The target was a flavin reductase from Micromonosporaceae, possibly a single domain of it: MTAHVPVRPSWACAACAEDWPCDVRRAELAAEPRTSVMVFLAGHFGEAVGDLPAVPVGELYRRFLGGSSTAPARDNAKPWRRR

The starting binder was a nanobody (VHH) of 126 residues: EVQLQASGGGLVQAGGSLRLSCAASGRTSDIFVVAWFRQAPGKEREFVTAIRWDAGVASYTDSVKGRFTISRDNAKNTVYLEMNSLKPEDTAVYYCATRNRYLGGPLRNDEYYDYWGQGTQVTVSS

Co-folded model of the target and the binder:
């Protein structure tokens, strides 16, 4: 059984290939105290900023920390249109 | 900027195997994820599998796990889909698609893919 941990430097989930933290990992973290989860993800956000210099920092922030303290209900709130 | 060419489809008996190829050209250095989707007549397009270009990790829809394998050849900018133990339910037009920039979002949602290849027909007879 492969744990839902990040593969660095890409930050893909080792188990499901989704952007880490993946939905499974987020569900696991929901069982932990909110402040502990925020500190944990903030540390990883810092590592991801270093590993992924081509990704805008604001995008990484939303991915790891969800923006505001009332994290948005839709991480992908705007569906991608065909270009 | 990126052009994708899917090939390798055909007619095969149930239980048979096929290997699809998705060759990328153009600005291929920006490729982040390559995925296969399929669409059967009268049905919506559905996710089959995806591979993360740099990490090499892959994800599969449940109905193909253990039968399909996605892989990549960095030197040829080509992704392969090995399809084994084919079933009539696998009959569809198969599309490869790529996500060339870092974007958040589920690998399984076709709206997060920037470039699409022309499809290749796979037909599995009983």
């Amino acid at each position: 059984m492969t744990a839902h941990v990040p593969v660095r430097p890409s930050w893909a989930c080792a188990a499901c290939a989704e952007d880490w933290p993946c939905d499974v990992r987020r569900a696991e973290l929901a069982a932990e105290p909110r402040t502990s989860v925020m500190v944990f993800l903030a540390g990883h956000f810092g590592e991801a900023v270093g590993d992924l210099p081509a990704v805008p920092v604001g995008e990484l922030y939303r991915r790891f920390l969800g923006g505001s303290s009332t994290a948005p209900a839709r991480d992908n709130a705007k569906p991608w249109r065909r270009r | 900027e990126v052009q994708l060419q899917a090939s390798g489809g055909g007619l095969v008996q149930a239980g048979g195997s096929l290997r699809l190829s998705c060759a990328a050209s153009g600005r291929t250095s920006d490729i982040f994820v390559v995925a296969w989707f399929r669409q059967a007549p009268g049905k919506e397009r559905e996710f089959v599998t995806a591979i993360r270009w740099d990490a090499g990790v892959a994800s599969y829809t449940d109905s193909v796990k253990g039968r399909f394998t996605i892989s990549r050849d960095n030197a040829k900018n080509t992704v392969y889909l090995e399809m084994n133990s084919l079933k009539p339910e696998d009959t569809a037009v198969y599309y490869c698609a790529t996500r060339n920039r870092y974007l958040g979002g589920p690998l399984r949602n076709d709206e997060y893919y920037d470039y699409w290849g022309q499809g290749t027909q796979v037909t599995v007879s009983s």

The site centred on a target loop in which the small side chains of A12 and A17 lay beside the acidic pair E18 and D19. Numbering here is sequential along each chain, not by an antibody scheme, and residues belong to the binder unless assigned to the target. All structures and changes in binding came from computation, not from experiment.

In CDR2, R52 lay against target A12 and A17, hydrogen-bonded to the backbone of the latter and formed a salt bridge with target D19. V57 also rested on target A17, and S59 hydrogen-bonded to the backbone of target C16. In CDR3, L107 covered target A17 and E18 and made a backbone hydrogen bond to that glutamate, while Y102 met target V55 and E111 met target W80. Each mutant was compared with its parent, the best design up to that point.

The first mutant combined D54E, V57S and L107V, and computed binding went down. It could not be placed reliably on the target. D54 had only grazed target S10, whereas V57 and L107 had both covered target A17. Shrinking this nonpolar cover was a plausible cause, although the substitutions were not separated.

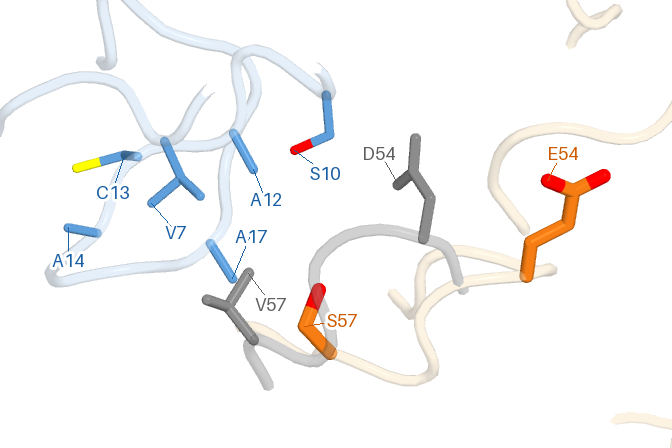
V57S and D54E near target S10, A12 and A17, with old side chains in gray, new ones in orange and target residues in blue. Each close-up shows one of several predicted models, with close polar atoms joined by dashes; some don't hold up in repeat predictions, and the text doesn't count them.

R101W left predicted affinity about level, and the parent was kept. The arginine had no stable partner, and the tryptophan merely brushed target R82. As the nanobody shifted, D114 gained a salt bridge to target R81 and E111 left target W80, changes that may have cancelled.

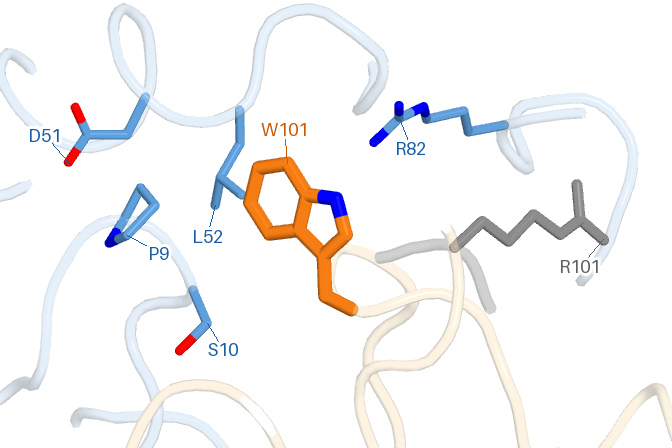
R101W with target S10, L52 and R82, the old binder overlaid on the new pose.

With Y102R and L103F, the modelled interaction got stronger. L103 had scarcely reached target D19, but F103 settled against target W11, D19, L52, V55, L60 and R63, a largely nonpolar patch suited to an aromatic ring. Position 102 exchanged target V55 for L52. In the shifted pose, target D19 also gained a salt bridge from R99 and hydrogen bonds from the backbones of G104 and G105. Neither substitution could be credited alone, and both passed into the new parent.

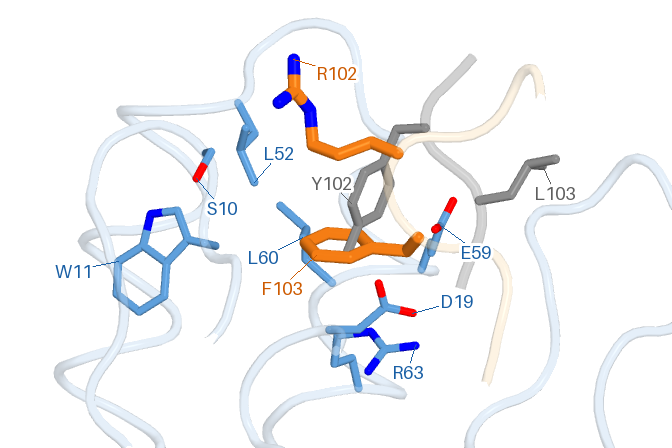
L103F and Y102R among target W11, D19, L52, L60 and R63.

L107M made predicted affinity fall sharply. Leucine had fitted over target A17 and E18 while its backbone bonded to the glutamate, but methionine gave no dependable pose. Since both are hydrophobic, the branched shape of leucine probably mattered.

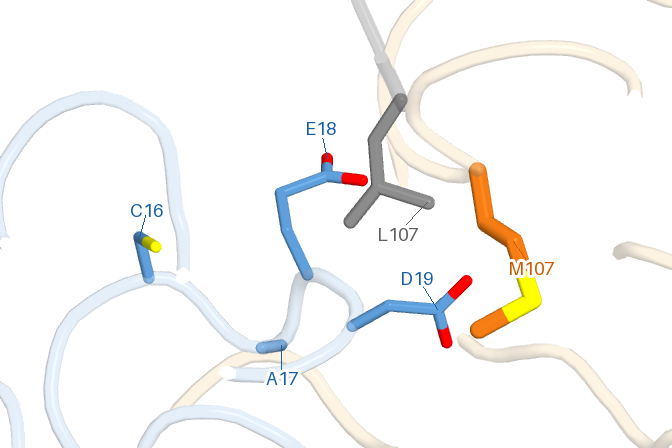
L107M beside target C16, A17, E18 and D19.

The mutant carrying R101E, R102Q and F103D was inferior by the score. Of the patch that the phenyl ring had covered, D103 kept only target V55. Q102 touched target L52 and A54, position 101 still had no partner, and both R99 and G104 lost their bonds to target D19. Losing the ring and making CDR3 more negative beside an acidic loop could both have contributed.

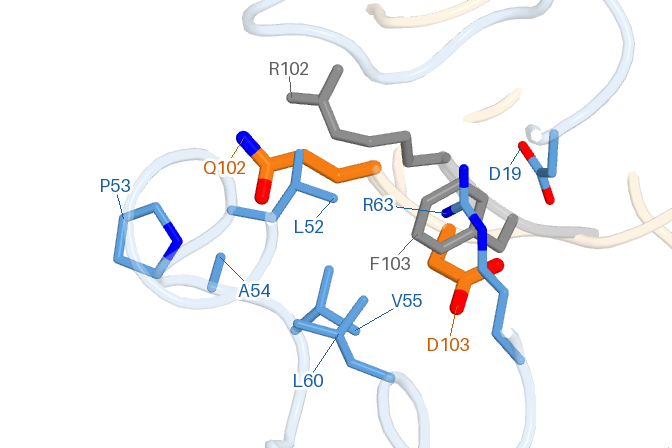
F103D and R102Q with target D19, L52, A54 and V55.

Pairing D54Y with F103I sent computed binding far down. No credible complex emerged to compare with the parent's light contact between D54 and target S10, or with the broad packing of F103. Isoleucine lacks a flat ring and tyrosine is much bulkier than aspartate, so either might have been responsible.

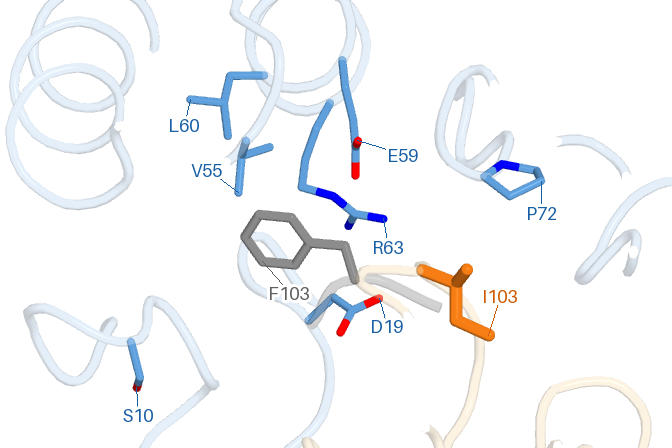
F103I near target V55, L60 and R63, the mutant overlaid on the parent's pose.

A58I with R99H made the modelled interaction much weaker. A58 had sat at the edge of target A15 and A17, and R99 had paired with target D19. The mutant's placement was uncertain, but isoleucine may have crowded the loop, and a shorter, mostly neutral histidine would be a poor partner for aspartate.

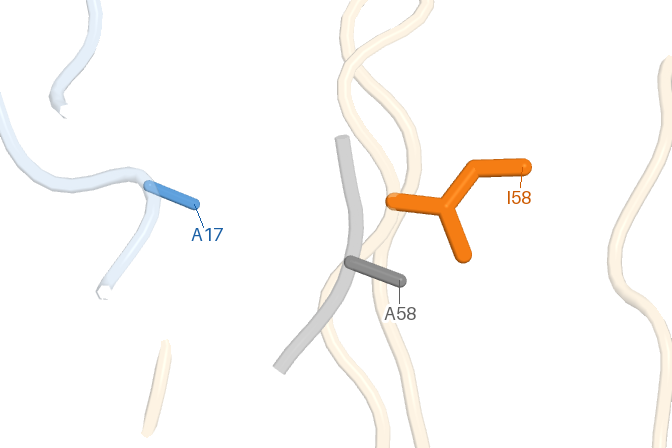
A58I beside target A17.

After P106K, computed binding was essentially unchanged, so the parent stayed. Proline had only skimmed target E18, whereas lysine reached a salt bridge with target D23. That gain was perhaps offset, because R99 let go of target D19, R102 of target L52 and F103 of target W11.

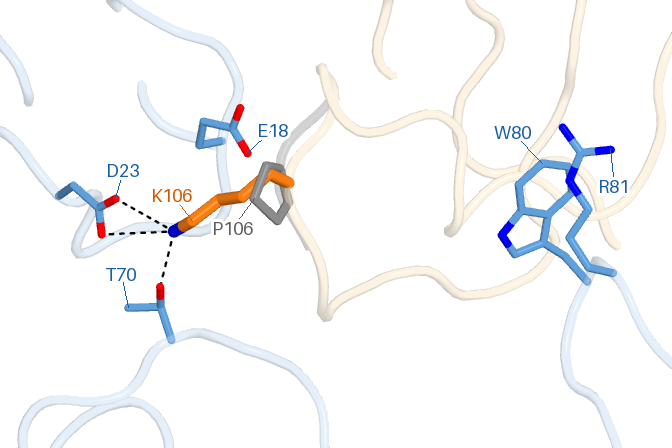
P106K with target E18, D23, W80 and R81.

Predicted affinity fell with G104L. The glycine backbone had hydrogen-bonded to target D19, and the leucine mutant had no well-defined pose. Glycine permits backbone angles that other residues resist, which this stretch of CDR3 may have needed.

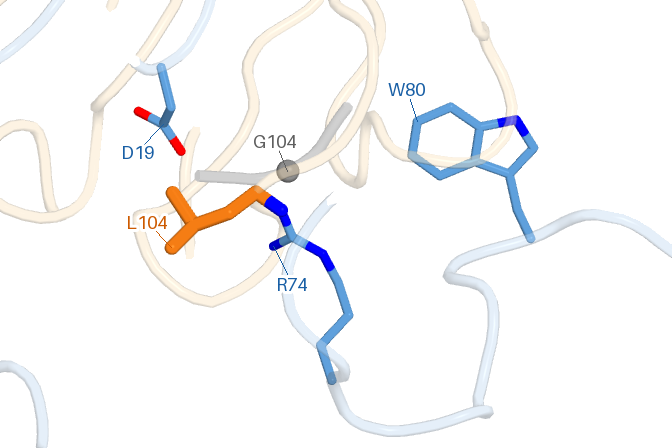
G104L near target D19, R74 and W80.

D54Y on its own was far inferior by the score. It gave no trustworthy pose, so this substitution could have accounted for the earlier result with F103I. The faint contact of D54 with target S10 did not explain so large an effect.

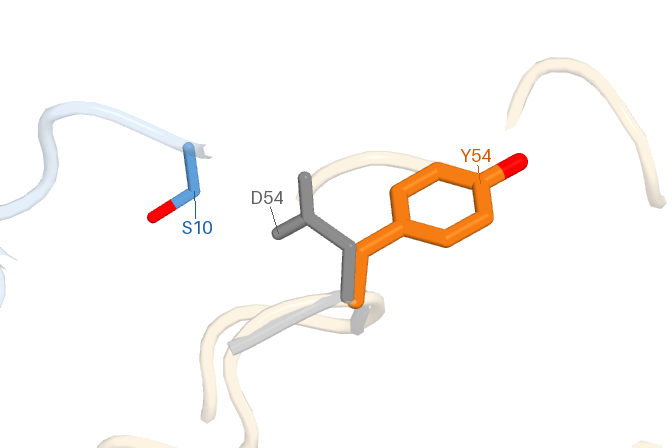
D54Y beside target S10, the mutant overlaid on the parent's pose.

When F103E, L107F and Y113D were combined, computed binding went down steeply. Y113 had made no lasting contact, but the other substitutions put a charge where the ring had met target L52, V55 and L60, and added bulk over target A17 and E18. These were the likelier causes, though no reliable complex was available to check.

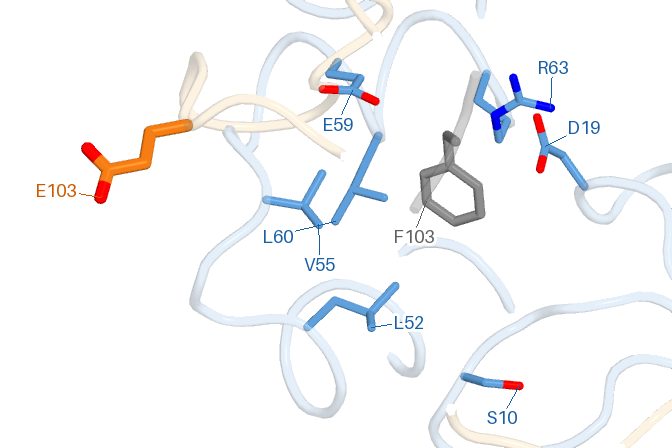
F103E near target D19, V55, E59 and L60, the mutant overlaid on the parent's pose.

G105R left the modelled interaction about as strong as before and was not retained. The glycine's backbone bond to target D19 gave way to a glancing contact with target E18. The nanobody moved, and R101 replaced R99 as a salt-bridge partner of target D19. New packing of V57 on target V7 and S59 on target C16 seemed to balance the departure of R102 from target L52 and F103 from target W11.

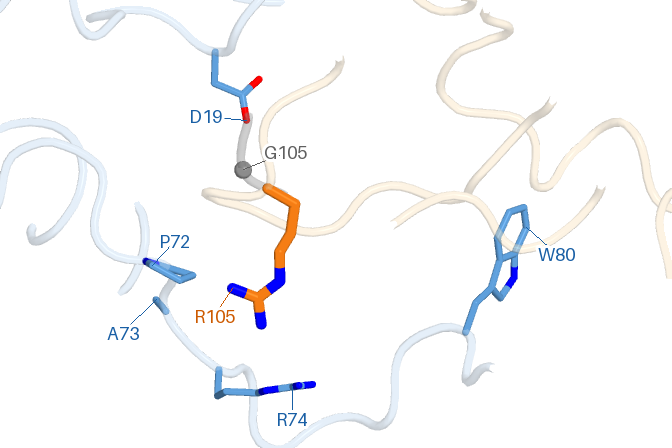
G105R with target D19, R74 and W80.

V57Y brought a large fall in predicted affinity. Valine had rested on target A17, and with tyrosine the nanobody found no convincing position. The space against this loop was probably too tight for a ring.

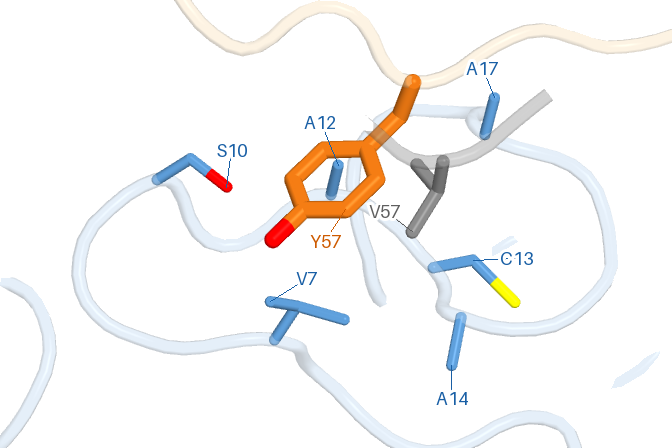
V57Y facing target V7, A12, A14 and A17.

With V57T and F103Y, the modelled interaction became far weaker. Each substitution introduced a hydroxyl at a mostly nonpolar contact, one against target A17 and the other against the patch around target V55 and L60. Burying a hydroxyl without a partner is costly, but the pose was too uncertain to confirm this at either position.

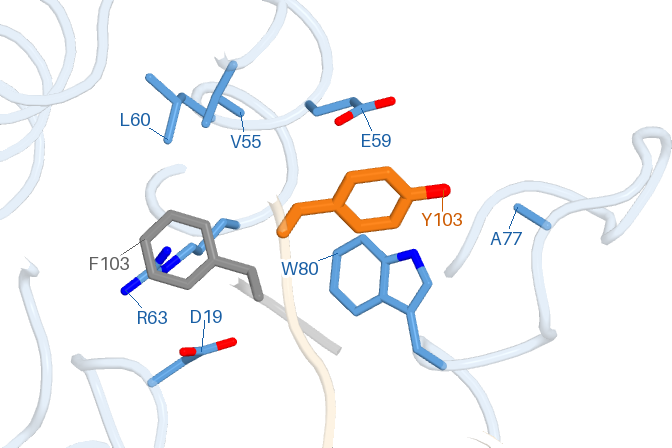
F103Y among target D19, V55, L60 and R63.

Y112A raised predicted affinity and was carried into the new parent. Neither tyrosine nor alanine touched the target consistently, so the contacts offered no explanation.

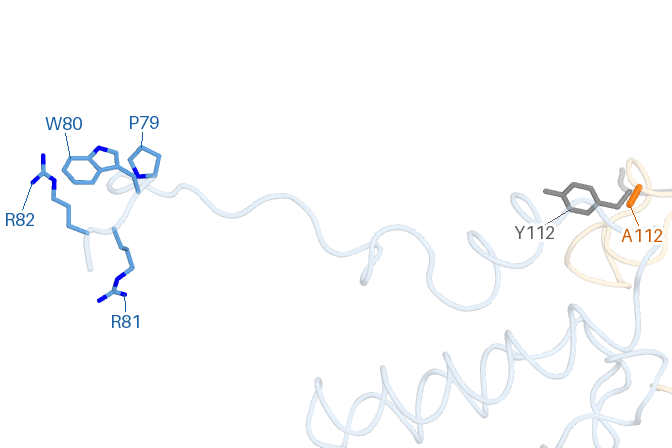
Y112A with target P79, W80, R81 and R82.

Adding F32D, N100L and P106K sent computed binding up, and this mutant became the parent. K106 again replaced a slight touch on target E18 with a salt bridge to target D23. Position 100 stayed out of contact, while position 32, previously without a partner, now put a negative charge near target D19, normally a liability. The pose shifted, with R102 moving from target S10 and L52 to target A54, and F103 leaving target W11. P106K alone had been neutral in an earlier parent, so the gain could not simply be assigned to its salt bridge.

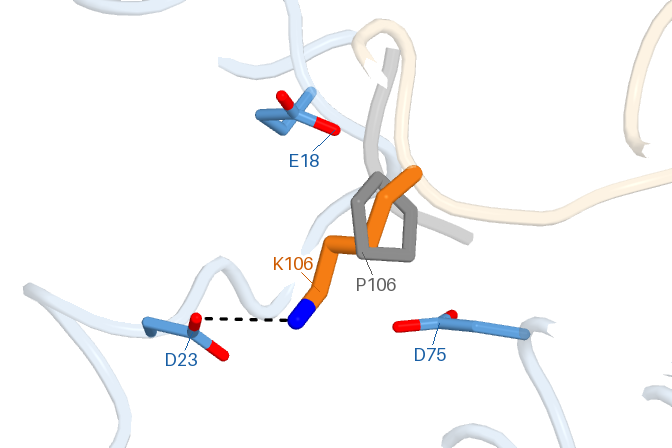
P106K with target E18, D23 and D75, the old binder overlaid on the new pose.

The combination of S59R and G104L was inferior by the score. In the parent, S59 lay only lightly against target C16 and A17, as did G104 against target D19. R59 now packed and formed a salt bridge with target E18, and L104 reached target V55 and E59. These added contacts did not explain the decline, although the earlier G104L result suggested a cost for losing the glycine.

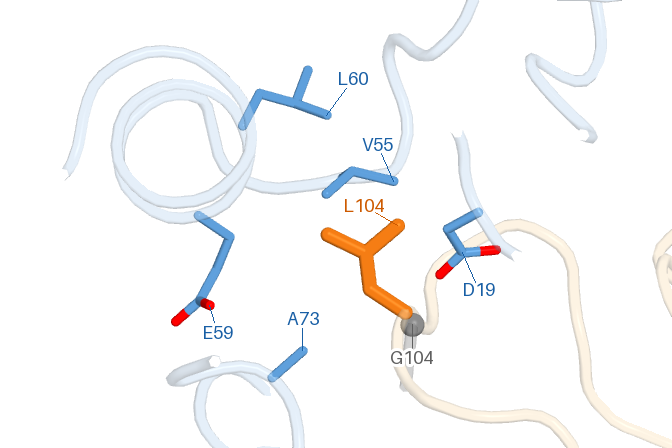
G104L near target D19, V55 and E59.

R52F, F103V and L107V together lowered predicted affinity greatly. F52 lay on target A12, A17 and E18 but could not reproduce the arginine's hydrogen bond or salt bridge. V107 held target E18 but lost A17, and position 103 moved from target R81, its partner in this parent, to target E59 and R63. The shift also separated A55 from target V7, V57 from target A14 and R102 from target A54. Losing the polar bonds of R52 was probably part of the cost.

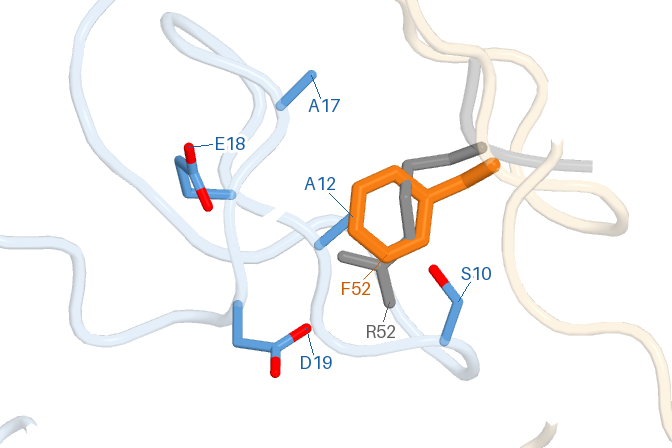
R52F against target A12, A17, E18 and D19.

With R108L, the modelled interaction weakened. Arginine had hardly touched target E18, and leucine had no regular contact. The nanobody nevertheless moved: F103 gained target R63, but R102 left target A54 and G105 lost its backbone bond to target D19. R108 may have helped indirectly, through its charge or by shaping CDR3.

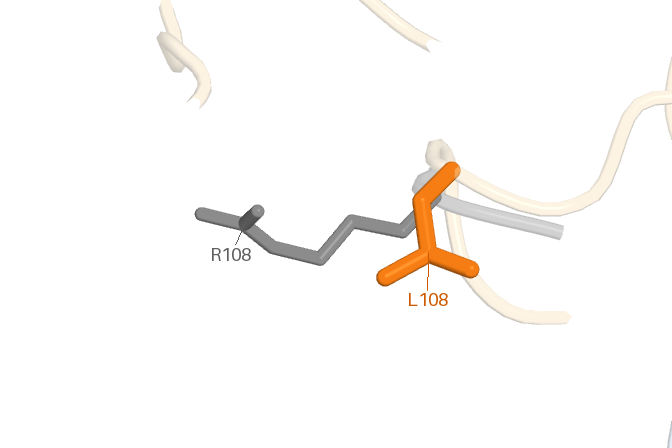
R108L, with no target residue near enough to be drawn.

The best design overall carried F32D, N100L, Y102R, L103F, P106K and Y112A. It was far superior to the start by the score, and its interface was predicted with moderate confidence: EVQLQASGGGLVQAGGSLRLSCAASGRTSDIDVVAWFRQAPGKEREFVTAIRWDAGVASYTDSVKGRFTISRDNAKNTVYLEMNSLKPEDTAVYYCATRLRRFGGKLRNDEAYDYWGQGTQVTVSS

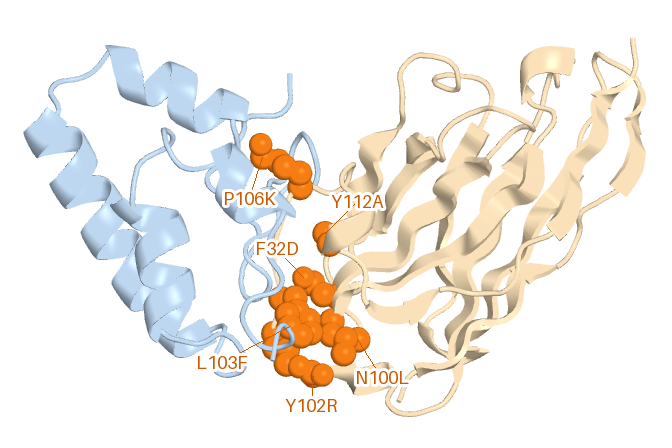
The whole final complex, with the target in pale blue, the binder in pale orange and side chains that differ from the start as orange spheres.

The predictions favored a binder that covered the alanines of the target loop and gave its acidic residues polar partners. That meant arginine at 52 for target A17 and D19, a compact nonpolar valine at 57 for target A14 and A17, and leucine at 107 for target A17 and E18. R99, the G105 backbone and K106 added bonds to target D19 and D23, although such bonds could be traded with little net effect. Phenylalanine was favored at 103, even though its partners changed with the pose and it was never varied alone, and glycine was favored at 104.

The predictions argued against bulk at 54 and 57, against reshaping L107 and against replacing G104 or R108 with leucine. Less directly, the combined mutants argued against hydroxyls at 57 and acidic side chains at 103. Gaining contacts did not by itself raise predicted affinity, and positions with little or no contact, such as 54, 108 and 112, still mattered.